# Recognizing a SnoaL-like protein with a helical minibinder

A phenylalanine on a strand of this SnoaL-like domain-containing protein offers its aromatic ring to an approaching partner. The rest of the site combines nonpolar and charged strand residues with a helix bearing a glutamate and a histidine.

Target sequence: MTLEILKIKEELRDLIDAYAYLSDEKKISEVMDLFTPDTTYKVYMGGFLAANVSGTESMEKEFNGHASLVKTYFTMNGQHTVKIDGNTATGVSFSELKMIREVEGKSVITDYSVKYDDKYVCLNGKWLIKERIGYFIMVEERPLSN

Starting binder, 77 residues: MTEEERKRRERRFLRELERALDRILRADGDDAVEQAKAVLKAALDEADNFANRIAVYLLFVRFKAKLREKRARRARQ

In silico complex, binder last:
Amino acid sequence: MTLEILKIKEELRDLIDAYAYLSDEKKISEVMDLFTPDTTYKVYMGGFLAANVSGTESMEKEFNGHASLVKTYFTMNGQHTVKIDGNTATGVSFSELKMIREVEGKSVITDYSVKYDDKYVCLNGKWLIKERIGYFIMVEERPLSN
Amino acid sequence: MTEEERKRRERRFLRELERALDRILRADGDDAVEQAKAVLKAALDEADNFANRIAVYLLFVRFKAKLREKRARRARQ
């Protein structure tokens, strides 16, 4: 494994960590800067297609719509395995997401366990997400006990 | 249609879905989960944005939790 490959792996790790951090801060326009303008974004929940969005303009609208319903996002990224081929790459990563919403005056926390299948491209020396598919494998909801 | 009217329609849609799931929960038939999945599929087809589809799926998650709790309570009696 070369130093060049190690550097690219670190850059791709930084990319998905930025997605998580910026999303948790609701900096949605900055999240869009992590994607190619013609990106695709899909979400499956329990085998059901819950999102199928093309392009960052539409993605920003959809992400802002969802963010307006969530009081708090909290994401922890886990494993990230990549395969690099010149100026393209693929990745598999895992994340634990927590979201707090207010439902009829009560705080509810939802836990999501997510696998991401990503395609990346390097454009003008910058790695971007070309395609992201999220598989929400486990979803649990409970009253917030604080 | 105004933004306020759209939001009212979305809230009504989700409330009607929740009521449908609650009827299945009360009946507690052997096929309750399959009935709820059919309701879920229809609701996902009707939902027109990401946030609404997630909200629909979360109502199904809530239904499953309520069904499990109800059955556990009866088993202890």

The binder's second helix lies against target Phe48, while its third spans the target's strands and helix. All complexes described here are computed models, and every binding outcome is a prediction drawn from them. Each mutant is compared with the reference, the best design up to that point.

## Leu58→Trp and Val61→Met

With Leu58→Trp and Val61→Met in the third helix, the modelled interface deteriorates sharply. In the reference, Val61 rests on target Val139, and Leu58 only grazes a patch that includes target Arg101, Tyr112 and Glu141. The larger side chains may crowd this surface, but the mutant cannot be placed reliably, so the cause remains uncertain.

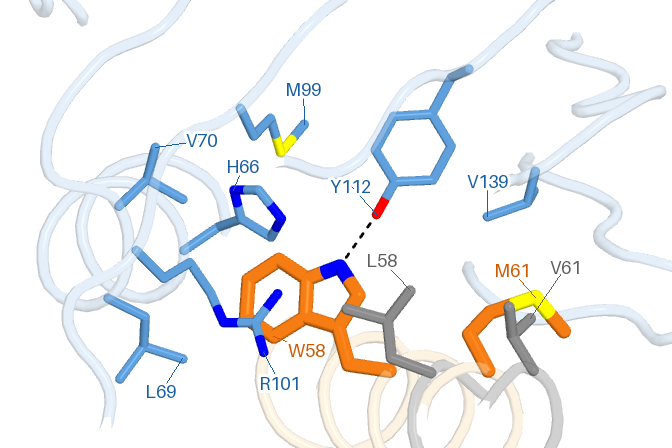
Leu58→Trp and Val61→Met, with old side chains in gray, new ones in orange and target residues, including Arg101, Tyr112 and Val139, in blue. Throughout, dashed lines are the polar contacts of just the one model drawn; the text follows the consensus of the predictions, so the two can differ.

## Lys41→Val and Phe50→Leu

Combining Lys41→Val with Phe50→Leu leaves predicted binding about the same. Valine lies against target Phe48 as lysine does. At the start of the third helix, leucine trades target Val43, Ala51 and His66 for Phe63, keeping the packing and backbone hydrogen bond to target Glu62. An aromatic ring seems dispensable here.

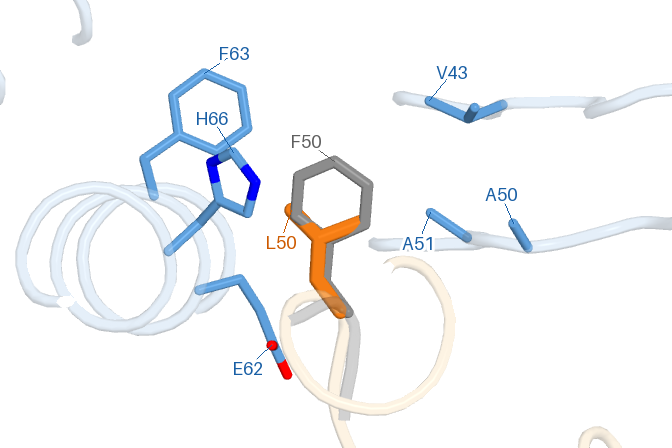
Phe50→Leu among target Val43, Ala51, Glu62, Phe63 and His66.

## Ala55→Glu

Ala55→Glu makes no appreciable difference to predicted binding. Alanine at this third-helix position has no consistent partner, whereas glutamate reaches target Leu69 and forms a salt bridge with target Arg101. The cost of stripping water from the charges may offset their attraction.

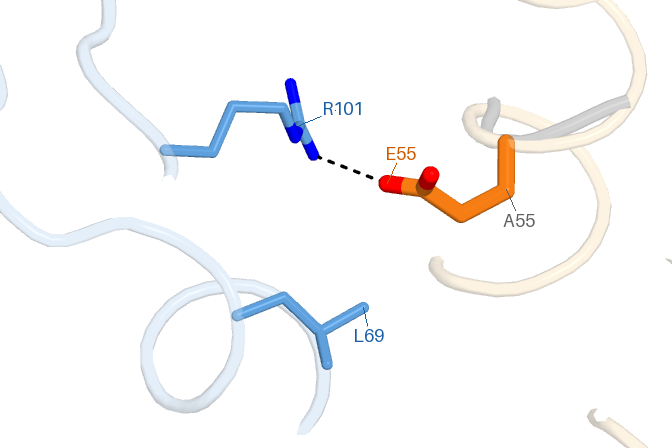
Ala55→Glu beside target Leu69 and Arg101.

## Asn49→Thr

The modelled interface holds steady with Asn49→Thr. In the loop before the third helix, either side chain merely brushes target Glu62, so little is at stake. The starting design remains the reference.

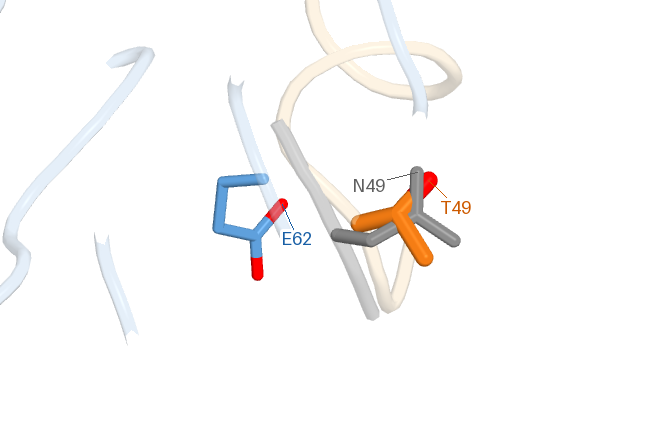
Asn49→Thr near target Glu62.

## Leu44→Met

Leu44→Met, in the second helix, is predicted to strengthen binding, and this mutant becomes the reference. Both side chains meet target Phe48, but unbranched methionine may adapt better to the ring. Elsewhere, binder Arg53 gains a hydrogen bond to the backbone of target Ala50, while binder Phe50 and Ile54 lose contact with target His66 and Met45, respectively. The benefit may therefore involve a small resettling of the binder.

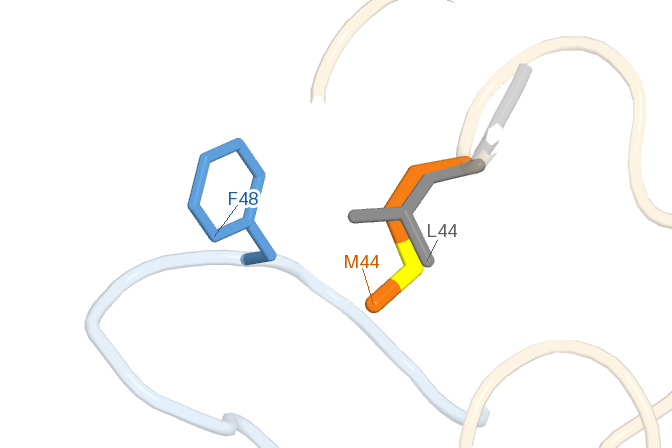
Leu44→Met against target Phe48.

## Lys37→Tyr and Phe50→Arg

Together, Lys37→Tyr and Phe50→Arg are predicted to weaken binding greatly. Tyrosine, in the second helix, settles on target Phe48, which lysine hardly reaches. Arginine keeps the backbone bond to target Glu62 but exchanges target Tyr41 and Val43 for Phe63 and His66. Placing a charge in this partly nonpolar recess could be costly, although neither substitution is tested alone.

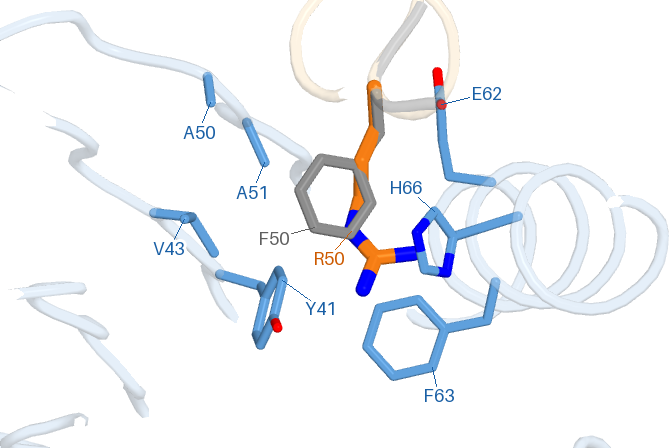
Phe50→Arg among target Tyr41, Val43, Glu62, Phe63 and His66.

## Ala55→Glu in the Met44 background

Repeated on the reference carrying Met44, Ala55→Glu leaves predicted binding essentially unchanged. Glutamate again supplies a salt bridge to target Arg101 that alanine cannot make, this time without packing against target Leu69. The ion pair brings no evident net benefit, and the reference keeps alanine.

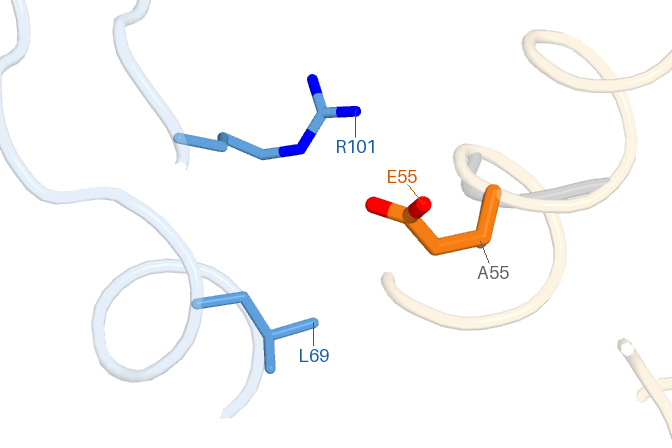
Ala55→Glu with target Arg101 and Leu69.

## Phe50→Trp and Tyr57→Gln

The modelled interface deteriorates severely under Phe50→Trp and Tyr57→Gln. Tryptophan retains phenylalanine's partners and adds target Ala50, Phe63 and His66. Further along the third helix, glutamine stays on target Met45 and hydrogen-bonds to its backbone, but gives up tyrosine's contacts with target Gly46, Phe48 and Val139. Binder Ala51 and Ile54 also leave target His66. The bulky indole may displace its neighbors, the tyrosine ring may be missed, or both.

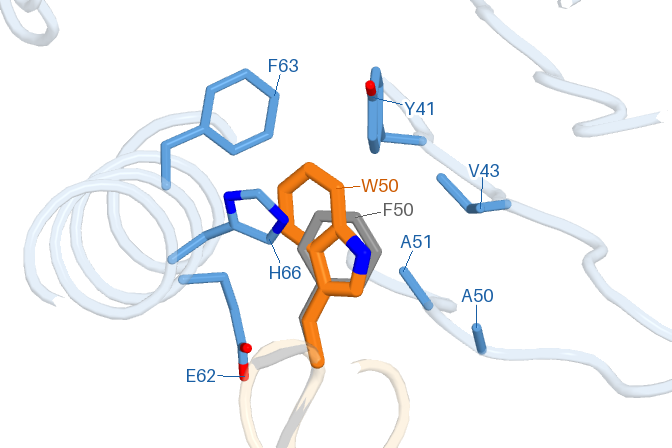
Phe50→Trp among target Tyr41, Val43, Ala50, Phe63 and His66.

## Leu58→Arg

Predicted binding stays level with Leu58→Arg. Where leucine makes only glancing contact, arginine forms a salt bridge with target Glu141, and binder Ile54 regains target Met45. The new side chain also lies against the positively charged target Arg101, so attraction and repulsion plausibly cancel.

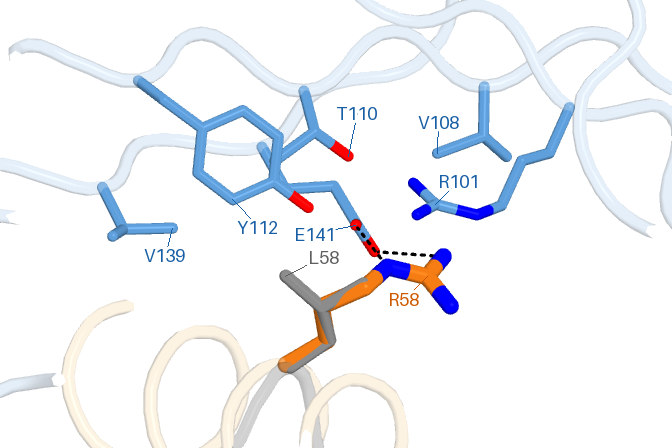
Leu58→Arg near target Arg101, Tyr112 and Glu141.

## Arg53→Lys and Ile54→Arg

The third-helix pair Arg53→Lys and Ile54→Arg weakens predicted binding. Lysine still touches target Ala50 but lacks the hydrogen bond to its backbone. Arg54 keeps isoleucine's contact with target His66, adds a hydrogen bond to it and reaches target Met45 and Met99. Nearby packing is reshuffled, with binder Ala51 losing target His66, for example. The missing backbone bond or a charge set among methionines may outweigh the gains.

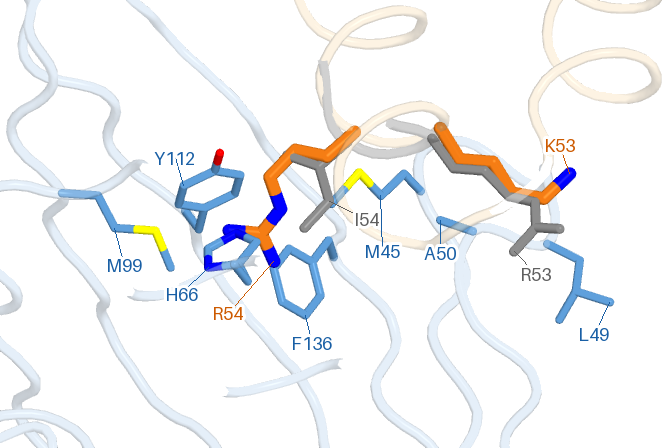
Arg53→Lys and Ile54→Arg with target Met45, Ala50, His66 and Met99.

## Ile54→Phe

With Ile54→Phe, the modelled interface neither improves nor deteriorates. The ring keeps target His66 and extends to target Met45, Tyr112 and Phe136, while binder Phe50 recovers its contact with that histidine. There is apparently room for a larger nonpolar group, but the contacts do not explain why filling it gains nothing.

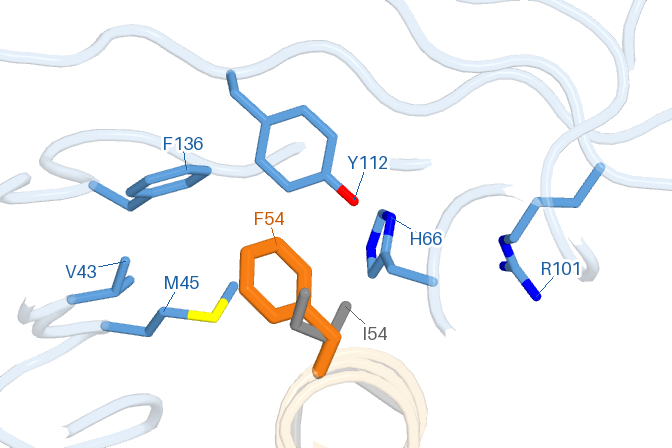
Ile54→Phe among target Met45, His66, Tyr112 and Phe136.

## Phe50→Met

The modelled interface improves with Phe50→Met, which joins Met44 in the reference. Methionine gives up target Tyr41 and Val43 for Phe63 and His66, retaining target Ala51 and Glu62 along with the backbone hydrogen bond. Binder Ile54 also returns to target Met45. Arginine at position 50 touches the same target residues in a much poorer double mutant, which suggests that a flexible chain suits this recess when it is also uncharged.

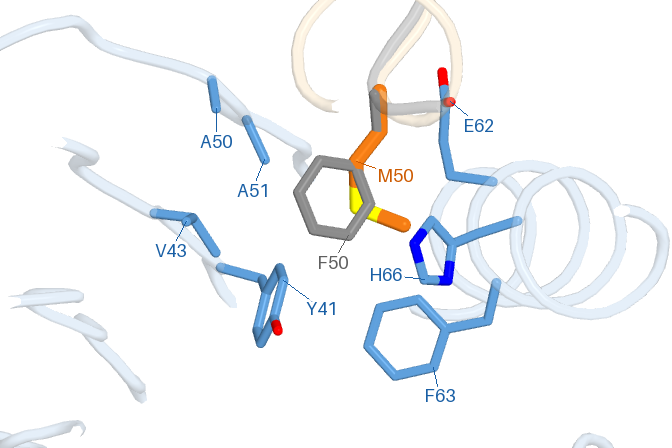
Phe50→Met among target Ala51, Glu62, Phe63 and His66.

## Arg62→Thr

Arg62→Thr, in the third helix, has little effect on predicted binding. A hydrogen bond to target Glu141 replaces arginine's packing and salt bridge, and binder Ile54 loses target His66. A neutral polar partner seems to serve this glutamate about as well as a charged one.

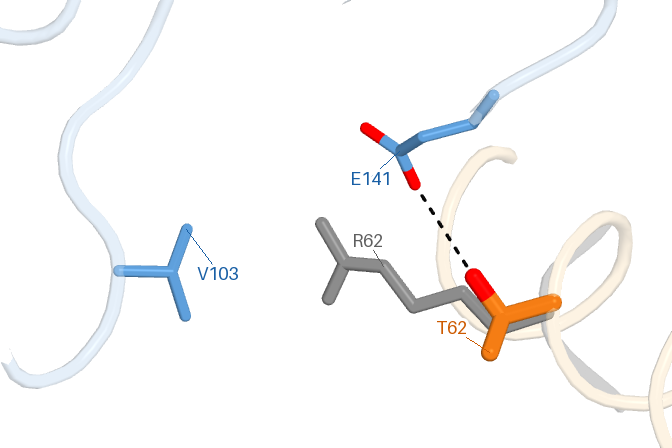
Arg62→Thr near target Val103 and Glu141.

## Leu40→Phe

Binding is predicted to weaken with Leu40→Phe in the second helix. Phenylalanine meets target Phe48 as leucine does, but binder Met44 and Tyr57 both lose that ring, and binder Val61 parts from target Val139. The larger, rigid side chain probably holds its contact at its neighbors' expense.

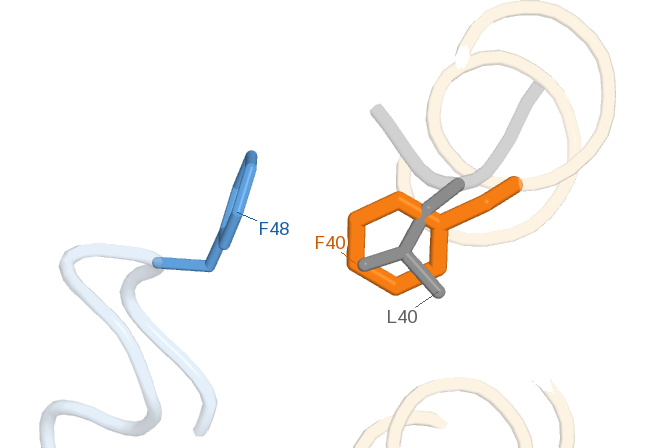
Leu40→Phe against target Phe48.

## Leu58→Lys

Leu58→Lys causes the modelled interface to deteriorate. Unlike the loosely engaged leucine, lysine pairs with target Glu141 and brings a like charge close to target Arg101, while binder Ile54 slips off target His66. Arginine is tolerated between the same charges in an earlier reference, so repulsion alone is an incomplete explanation. Lysine may lack arginine's compensating packing.

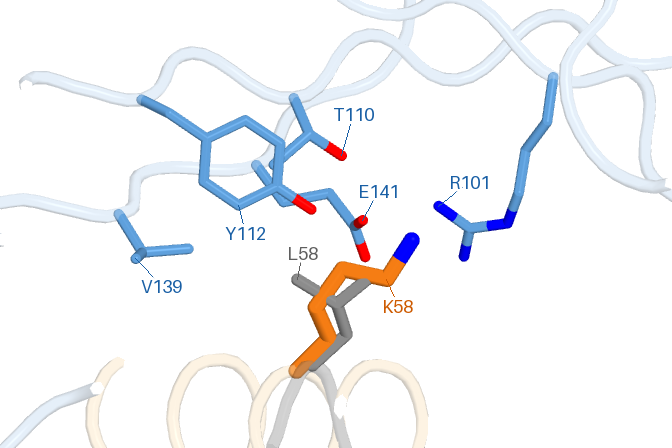
Leu58→Lys near target Arg101, Tyr112 and Glu141.

## Ala55→Glu and Val56→Met

Ala55→Glu with Val56→Met strengthens predicted binding, and both enter the reference. Glutamate adds contact with target Leu69 and the salt bridge to target Arg101, whereas neither valine nor methionine at position 56 consistently touches the target. Binder Lys37 now rests on target Phe48, and binder Met44 reaches target Ala50. Since glutamate alone is neutral in earlier backgrounds, the gain could reflect an indirect effect of Met56, the presence of Met50, or cooperation among them.

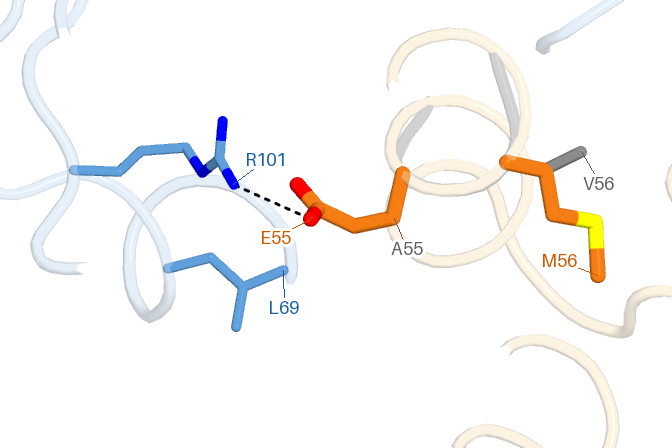
Ala55→Glu and Val56→Met with target Leu69 and Arg101.

## Lys37→Tyr and Asp48→Ala

When Lys37→Tyr accompanies Asp48→Ala, the modelled interface deteriorates. Tyrosine takes over lysine's contact with target Phe48, and alanine removes the loop aspartate's faint contact with target Glu62. Target Ala50 loses both its packing with binder Met44 and its hydrogen bond from binder Arg53, while binder Glu18 approaches the like-charged target Glu104. These indirect changes may explain the loss, but cannot be assigned to either substitution.

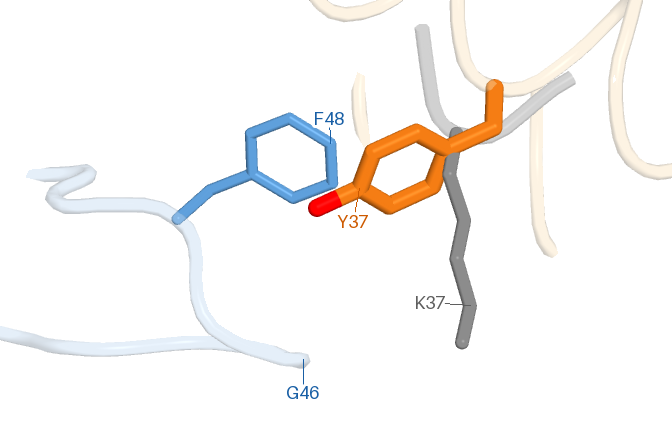
Lys37→Tyr beside target Gly46 and Phe48.

## Tyr57→Val

Tyr57→Val is predicted to weaken binding. Tyrosine spans target Met45, Gly46, Phe48 and Val139, of which valine reaches only Met45. Binder Leu58 picks up target Tyr112, but binder Lys41 leaves target Phe48, and target Ala50 again loses the Met44 contact and Arg53 hydrogen bond from the binder. The broad ring appears to help seat both helices.

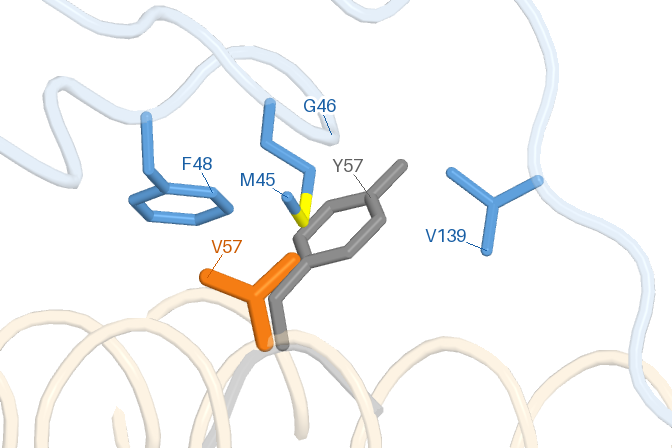
Tyr57→Val among target Met45, Gly46, Phe48 and Val139.

## Leu44→Met, Phe50→Met, Ala55→Glu and Val56→Met together

The best design of the series carries these four substitutions. Its interface is modelled with confidence, and its predicted binding is far better than that of the starting design.

Final sequence: MTEEERKRRERRFLRELERALDRILRADGDDAVEQAKAVLKAAMDEADNMANRIEMYLLFVRFKAKLREKRARRARQ

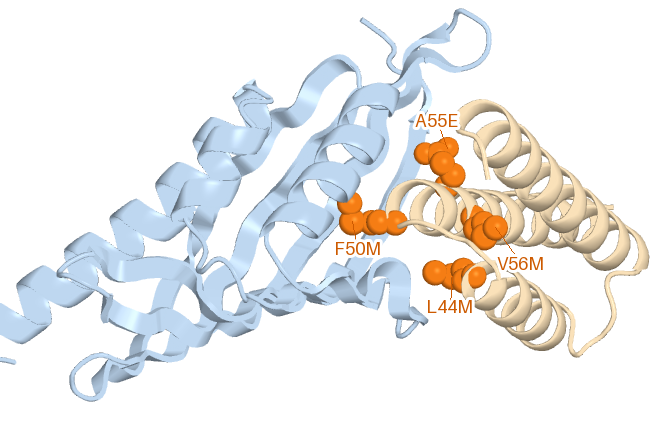
The whole final complex, with the target in pale blue, the binder in pale orange and side chains that differ from the start as orange spheres.

## What this target wants from a binder

The predictions favor surrounding target Phe48 with binder Lys37, Leu40, Lys41, Met44 and Tyr57. Methionine does better than leucine at position 44, and the broad ring at 57 links this cluster to target Met45 and Val139, the latter also covered by binder Val61.

Along the third helix, the models prefer flexible, uncharged methionine at position 50, against target Phe63 and His66, with its backbone bonded to target Glu62. They also favor keeping binder Arg53, bonded to the backbone of target Ala50, and a nonpolar residue at 54. Salt bridges appear secondary: binder Glu55 accompanies a gain only alongside Met56 in the Met50 background, and position 62 accepts threonine.

The models disfavor phenylalanine at binder position 40, valine at 57 and lysine at 58. Tyrosine at 37, arginine or tryptophan at 50, arginine at 54 and added bulk at 58 and 61 together are also suspect, though that evidence comes only from double mutants. Throughout, a longer list of contacts for one side chain is a poor guide to predicted binding, and its effect on its neighbors deserves equal attention.